The target is an Actinomycetes protein of the nicotinamide-nucleotide amidohydrolase family. The site is a helical surface with a neighbouring loop and strand, and the binder is a 124-residue nanobody.

Target sequence: MTTDPAAGAAPVTSPAAGLVSSLRERRLTIATAESLTAGLISAAIADVPGASAVLRGGLSAYATEVKRECLSISAELIERHGVISPECAEAMAYQSRVVFGADLAISATGVAGPDQQEGQPVGTVFIAVATAADLQTSRLDLSGSRRAIRLGTVEAALSLAHSVVAAMGKAAGGHSSVPSGDG

Starting nanobody: EVQLVESGGGLVQPGGSLRLSCAASGFTKFFGKPIGWVRRAPGKGEELVARIIPLVGDTSYADSVKGRFTISADISKNTAYLQMNSLRVEDTAVYYCARADGLDAYSVEDFDYWGQGTLVTVSS

Modelled complex:
């Protein structure tokens, strides 16, 4: 992928371009929480011209303790379900939406390989999208190299987010309250 | 039909404890959405005292109850709980279990479904 801005602009995925276009039309914002993809989802969004209007930020929550410390995912959830789980993906998306004050958030956690993890085979991935209304989660069973699994996750995550945005009615702006204990 | 049923209220002395339960039925994604405990004291408005989204483990509390009340849920029993410790006379109220359809539920107005309430009386 080239970084030269004027000539041969780096390819962007169809899902990312469609997602950014839909978010801009609806005046919605998005954030990410990424484990196995380590920032590739956020980068794919950022590659689309106009992304600065919609991308609030993201967190690469690669280590388990970062999921707890930066995304406030409970130790109980991780102990009960592991980090390779739909529950962890849902919590990552929910908390990223809160932390970054976005209208939506995408998350991904899974096994890129070469070794299995938590008893889950290589290519097992969970992606989730959080909105003000709902949490949507999908399991992927991907094949190929470590890189292929990570990139396939990016495409699937962006497609899920795009379908969620397409199904939404007009949403409120990107102003969400973050709980702080002020009752 | 969706339903929330509270139980566990009663009379207790100051400093005592009670555990309220909220049994849910008819919901398809009960624990993926906010569940709250709201109280209404005689002659007063409603106060959201505690809130949880059990599936993601997110909680918050009113300042008036922090450190004394704990909200929790048991997904296998389709039940949410409010553990109330160190009770005070001013905690006397009817306590309602409530559930929101949206994830951004931080005030009473954000809750869409309500139980019938259970009375808690704190008195000597």
């Amino acid at each position: 992928m080239t970084t030269d801005p004027a000539a041969g602009a780096a390819p962007v995925t169809s899902p990312a371009a469609g997602l950014v276009s839909s978010l801009r039309e609806r005046r919605l914002t998005i954030a990410t929480a990424e484990s196995l993809t380590a920032g590739l989802i956020s980068a794919a969004i950022a590659d689309v011209p106009g992304a600065s209007a919609v991308l609030r930020g993201g967190l690469s929550a690669y280590a388990t303790e970062v999921k707890r410390e930066c995304l406030s995912i409970s130790a109980e959830l991780i102990e009960r379900h592991g980090v390779i789980s739909p529950e962890c993906a849902e919590a990552m998306a929910y908390q990223s939406r809160v932390v970054f004050g976005a209208d939506l958030a995408i998350s991904a956690t899974g096994v890129a390989g070469p070794d299995q993890q938590e008893g889950q085979p290589v290519g097992t991935v969970f992606i989730a999208v959080a909105t003000a209304a709902d949490l949507q989660t999908s399991r992927l069973d991907l094949s190929g190299s470590r890189r292929a699994i990570r990139l396939g996750t990016v495409e699937a995550a962006l497609s899920l987010a795009h379908s969620v945005v397409a199904a939404m009615g007009k949403a409120a702006g990107g102003h969400s309250s973050v709980p702080s204990g002020d009752g | 039909e969706v339903q929330l049923v509270e139980s566990g209220g009663g009379l207790v002395q100051p400093g005592g404890s009670l555990r309220l339960s909220c049994a849910a039925s008819g919901f398809t994604k009960f624990f993926g959405k906010p569940i709250g405990w709201v109280r209404r004291a005689p002659g007063k408005g409603e106060e959201l005292v505690a809130r949880i989204i059990p599936l993601v483990g997110d909680t918050s509390y009113a300042d008036s109850v922090k450190g004394r009340f704990t909200i929790s849920a048991d997904i296998s029993k389709n039940t949410a709980y409010l553990q109330m410790n160190s009770l005070r006379v001013e905690d006397t109220a009817v306590y309602y279990c409530a559930r929101a359809d949206g994830l951004d539920a931080y005030s009473v107005e954000d809750f869409d479904y309500w139980g019938q309430g259970t009375l808690v009386t704190v008195s000597s």

All structures and binding effects here are computed predictions, not measurements. Numbering is sequential along each chain rather than by an antibody scheme. Every mutation is in the binder and is made on the incumbent, the best design so far.

## Variant 1: p.Asp104Glu

Asp104, in CDR3, forms a salt bridge with target Arg97 and rests against Ala132. The p.Asp104Glu variant is predicted to be a weaker binder than the incumbent. It has no reliable pose, but since the charge is unchanged, side-chain length probably matters.

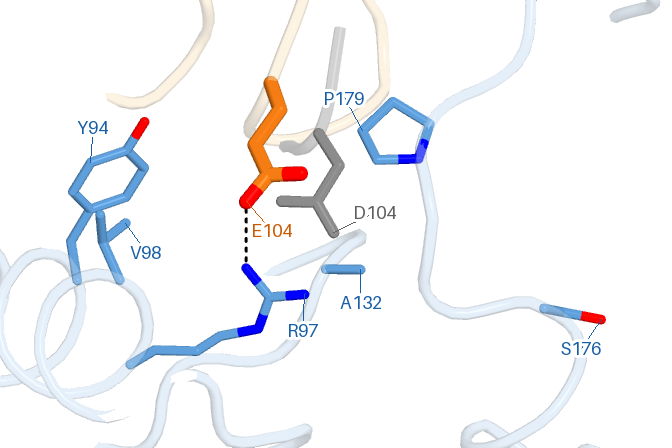
Binder p.Asp104Glu with target Tyr94, Arg97 and Ala132, showing the old side chain in gray, the new in orange and target residues in blue. Only one of the repeated predictions is pictured each time, with dashes for its possible hydrogen bonds; only those that persist from model to model count as bonds in the text.

## Variant 2: p.Leu103Ser

Leu103, in CDR3, touches target Tyr94, Asp134 and Leu135 and shares a backbone hydrogen bond with Ala132. In the prediction, p.Leu103Ser appears detrimental to binding. The new contacts are uncertain; serine is likely too small and polar to replace leucine's packing.

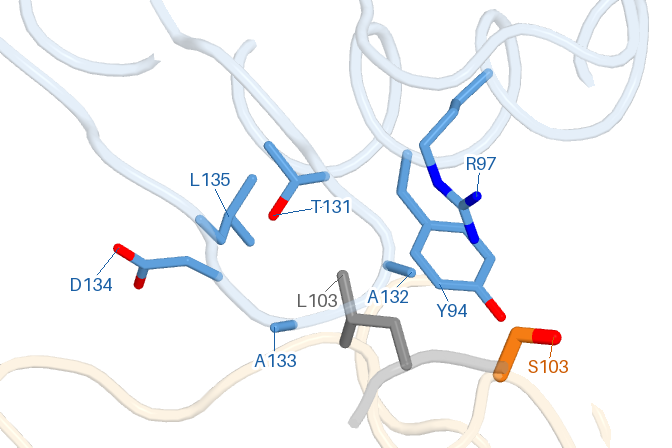
Binder p.Leu103Ser with target Tyr94, Asp134 and Leu135.

## Variant 3: p.Lys33Tyr and p.Tyr106Thr

Lys33 (CDR1) grazes target Ala133 and Asp134, while Tyr106 (CDR3) grazes target Tyr94 and Val98. When it comes to this pair, predicted binding stays about where it was, and neither mutation is kept. Tyr33 hydrogen-bonds to target Asp134 and Thr106 makes no steady contact. The pose shifts and binder Arg51 loses its hydrogen bond to target Tyr94, so gains and losses may cancel.

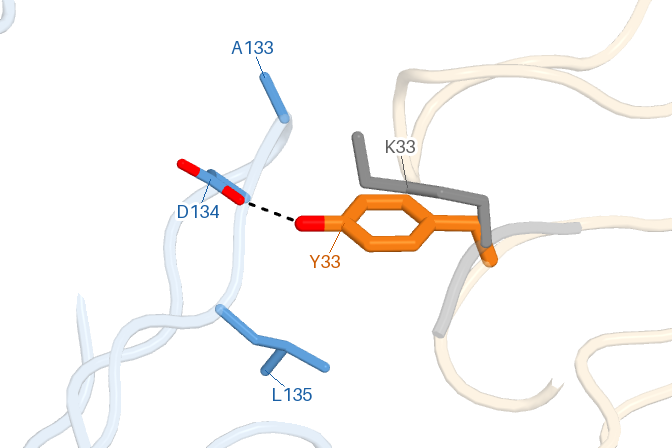
Binder p.Lys33Tyr with target Ala133, Asp134 and Leu135.

## Variant 4: p.Val56Met and p.Leu103Lys

Val56, in CDR2, sits against target Ala91 and Tyr94, sharing the latter with binder Leu103. This variant is predicted to be a far weaker binder than the incumbent. It cannot be placed reliably. A partly buried lysine or a crowded methionine could be responsible.

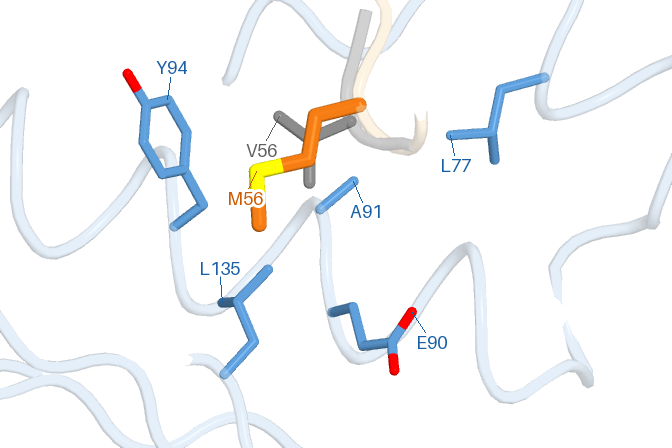
Binder p.Val56Met laid onto the incumbent's pose, with target Ala91 and Tyr94.

## Variant 5: p.Leu55Asp and p.Tyr106Leu

Leu55, in CDR2, leans on target Glu87; binder Tyr106 makes only glancing contact. Together the mutations appear highly detrimental to modelled binding. No trustworthy pose emerges. Repulsion between Asp55 and target Glu87 is plausible, though neither mutation is tested alone.

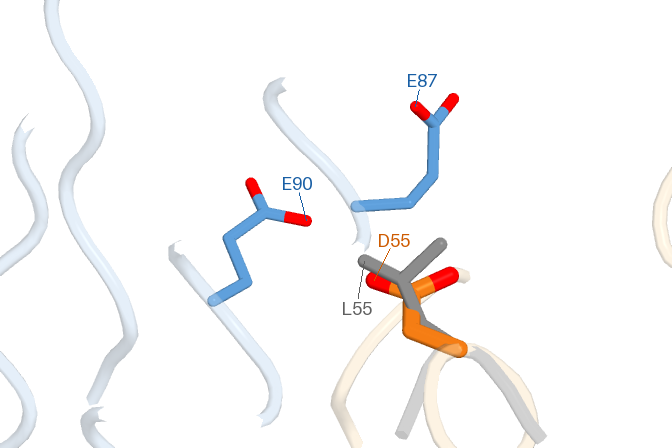
Binder p.Leu55Asp laid onto the incumbent's pose, with target Glu87 and Glu90.

## Variant 6: p.Arg51Tyr and p.Leu103Phe

Arg51, in CDR2, hydrogen-bonds to target Tyr94, which binder Leu103 also touches. With this pair, predicted binding gets much worse. The geometry is unresolved, but either new ring might crowd that tyrosine.

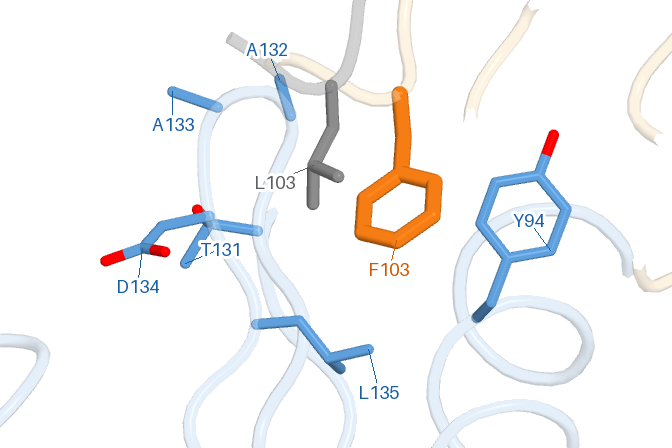
Binder p.Leu103Phe with target Tyr94, Asp134 and Leu135.

## Variant 7: p.Arg51Asn

Here Arg51, with its hydrogen bond to target Tyr94, changes alone. The p.Arg51Asn variant is expected to bind more weakly than the incumbent. Asparagine may lack the reach, though there is no dependable pose to check.

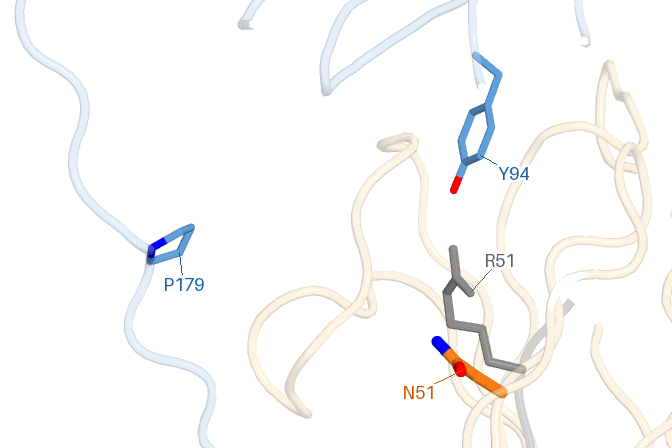
Binder p.Arg51Asn with target Tyr94 and Pro179.

## Variant 8: p.Gly32Lys

Gly32, in CDR1, only brushes target Leu135. In the prediction, p.Gly32Lys appears highly beneficial to binding, and this variant becomes the incumbent. Lys32 forms a salt bridge with target Glu90, and a shifted pose brings binder Trp114 against target Pro179. A long, positive side chain likely suits this acidic patch.

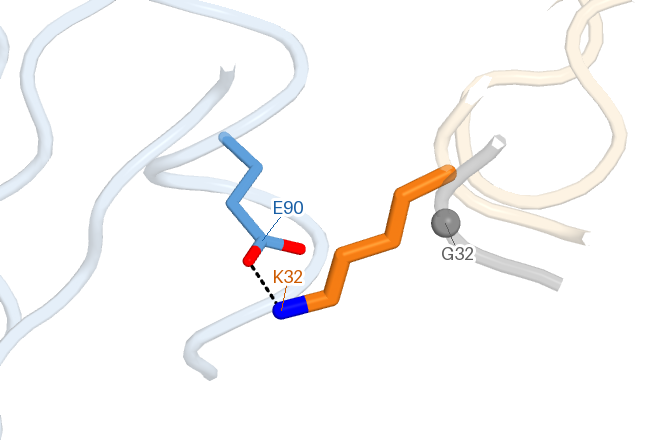
Binder p.Gly32Lys with target Glu90.

## Variant 9: p.Asp112Leu

Asp112, in CDR3, hydrogen-bonds to target Ser176. Now, with p.Asp112Leu, computed binding stays roughly where it was, and the incumbent stands. Leucine finds no lasting contact, suggesting that the bond contributes little.

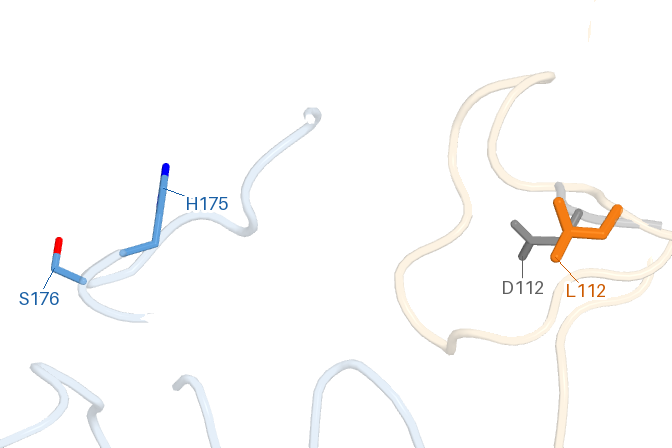
Binder p.Asp112Leu with target His175 and Ser176.

## Variant 10: p.Phe31Tyr

Phe31, in CDR1, has no steady partner on the target. The p.Phe31Tyr variant is predicted to be a stronger binder than the incumbent and replaces it. Tyr31 lies against target Glu87 and Glu90 and hydrogen-bonds to the latter, so the added hydroxyl probably anchors the ring. As the pose shifts, binder Lys32 trades its salt bridge with target Glu90 for one with Asp134 and bonds to the backbone of target Leu135.

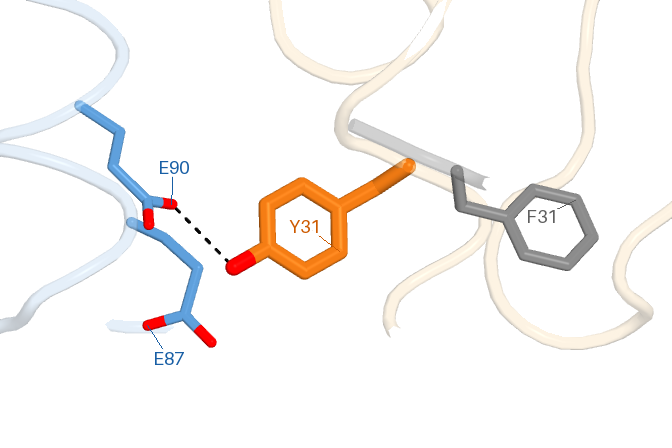
Binder p.Phe31Tyr with target Glu87 and Glu90.

## Variant 11: p.Asp104Phe

Asp104 still pairs with target Arg97 and now also shares a backbone hydrogen bond with Ala132. Here p.Asp104Phe appears severely detrimental to predicted binding. The pose is uncertain, but phenylalanine cannot form the salt bridge, a likely cause.

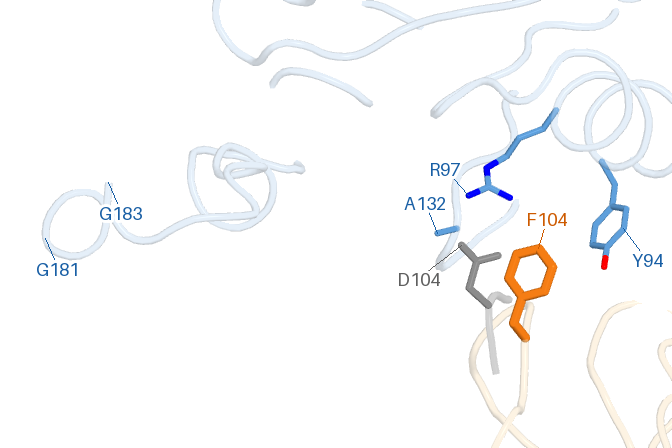
Binder p.Asp104Phe with target Tyr94, Arg97 and Ala132.

## Variant 12: p.Leu55Ile

Leu55 now nestles among target Leu77, Glu87, Glu90 and Ala91. When it comes to p.Leu55Ile, modelled binding gets worse. Of those contacts, isoleucine keeps only Glu87, suggesting that shape matters as well as hydrophobicity.

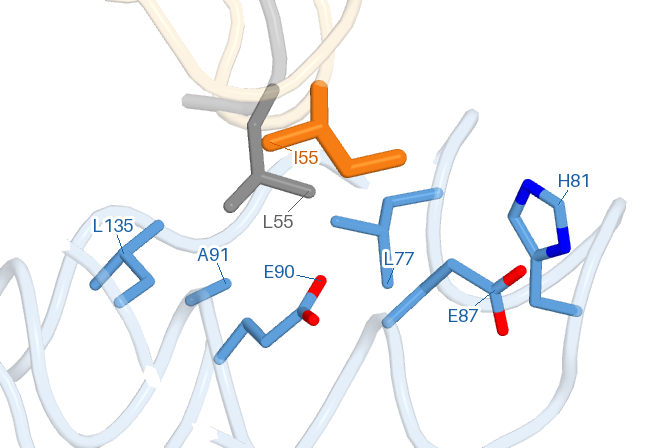
Binder p.Leu55Ile with target Leu77, Glu87, Glu90 and Ala91.

## Variant 13: p.Ile53Ser

Ile53, in CDR2, rests on target Tyr94. The p.Ile53Ser variant is essentially no different from the incumbent in predicted binding and is not kept. Ser53 hydrogen-bonds to that tyrosine while binder Asp58 loses its hold on it, apparently an even exchange.

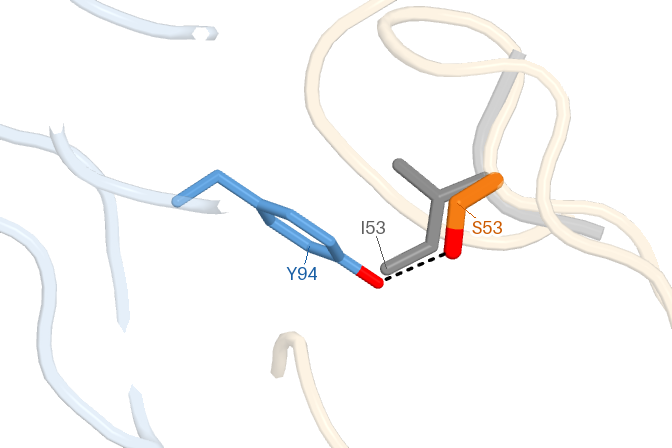
Binder p.Ile53Ser with target Tyr94.

## Variant 14: p.Asp104Ser

Asp104 holds target Arg97 by charge and Ala132 by packing and a backbone bond. In the prediction, p.Asp104Ser appears strongly detrimental to binding. In a shifted pose, serine still bonds to the backbone of target Ala132, which points to the missing salt bridge as the main cost.

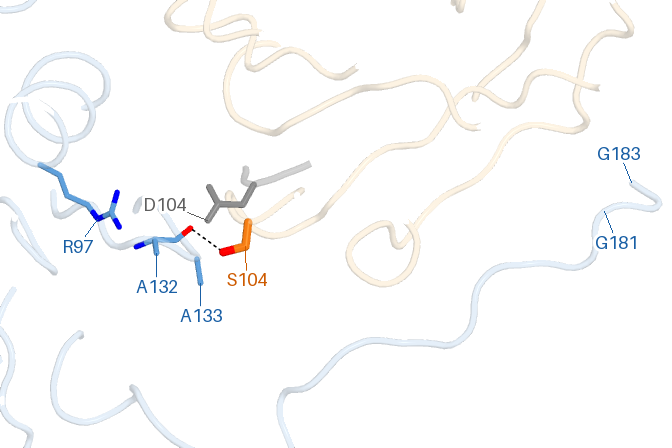
Binder p.Asp104Ser with target Arg97, Ala132 and Ala133.

## Variant 15: p.Ile53Leu and p.Gly102Ile

Ile53 contacts target Tyr94, while Gly102, in CDR3, hardly reaches target Ala132 and Ala133. With this pair, predicted binding gets better, and both are carried forward. Leu53 keeps the tyrosine contact, Ile102 presses against target Ala133, and binder Leu103 gains a backbone hydrogen bond to that alanine. Binder Lys32 loses its bridge to target Asp134 but settles against Glu90. A closer fit along the target loop may explain the gain, though neither mutation can be credited alone.

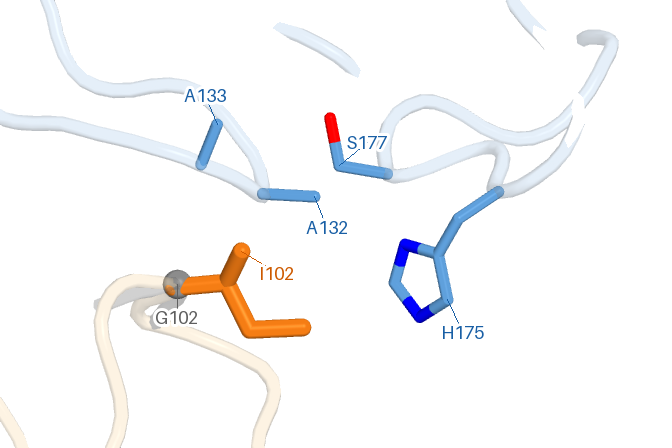
Binder p.Gly102Ile with target Ala132 and Ala133.

## Variant 16: p.Asp104Phe

In the new incumbent, Asp104 retains its contacts with target Arg97 and Ala132. The p.Asp104Phe variant is again predicted to be a far weaker binder. This time the ring lies against target Tyr94, Arg97, Val98 and Ala132, but that packing apparently cannot replace the salt bridge and backbone bond.

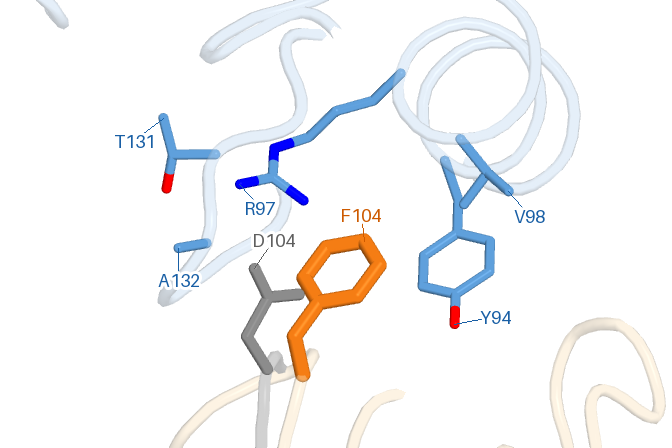
Binder p.Asp104Phe with target Tyr94, Arg97, Val98 and Ala132.

## Variant 17: p.Tyr31Phe and p.Leu55Phe

Tyr31 touches target Glu87 and hydrogen-bonds to Glu90; binder Leu55 contacts both, plus target Ala91. The pair appears detrimental to computed binding. Phe31 has no steady contact, Phe55 swaps target Glu87 for Leu135, and binder Lys32 lets go of that leucine. The missing hydroxyl probably contributes, given variant 10, and the bulkier Phe55 may too.

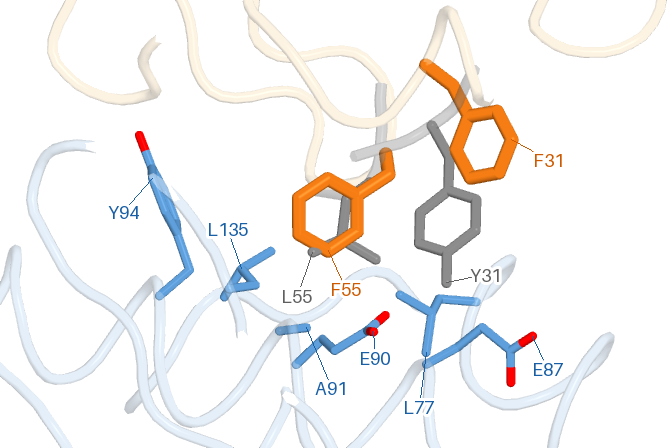
Binder p.Tyr31Phe and p.Leu55Phe with target Glu87, Glu90, Ala91 and Leu135.

## What the predictions favor

The best design is variant 15, carrying p.Phe31Tyr, p.Gly32Lys, p.Ile53Leu and p.Gly102Ile. It is predicted to bind far better than the start.

Final nanobody: EVQLVESGGGLVQPGGSLRLSCAASGFTKFYKKPIGWVRRAPGKGEELVARILPLVGDTSYADSVKGRFTISADISKNTAYLQMNSLRVEDTAVYYCARADILDAYSVEDFDYWGQGTLVTVSS

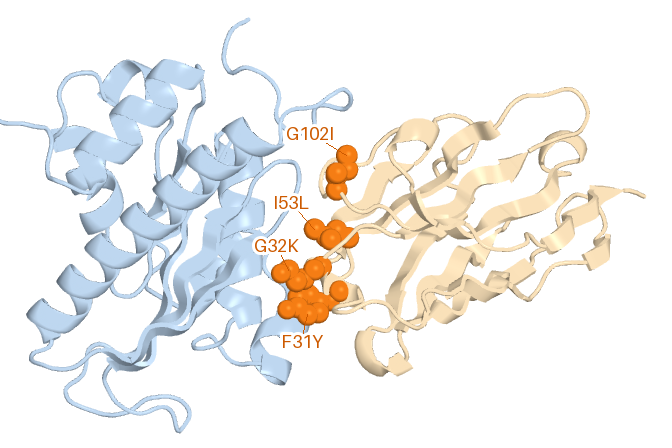
The final complex, with the target pale blue, the binder pale orange and side chains that differ from the start as orange spheres.

In CDR1, the predictions favor hydrogen-bond donors and positive charge facing the target's acids: Tyr31 and Lys32 meet target Glu90, while Lys33, which seems more replaceable, pairs with target Asp134. In CDR2, they favor aliphatic Leu55 and Val56 against the target helix, with Asp58 bonding to target Tyr94 and some latitude at position 53. In CDR3, they favor hydrophobic Ile102 and Leu103 along the target loop and, most clearly, a short acid at 104 facing target Arg97.

On the binder, they argue against lengthening or neutralizing Asp104, putting serine at 103 or asparagine at 51, and changing the branching of Leu55. Charged or aromatic residues at 55 and 103 also look best avoided, although that evidence comes only from paired mutations.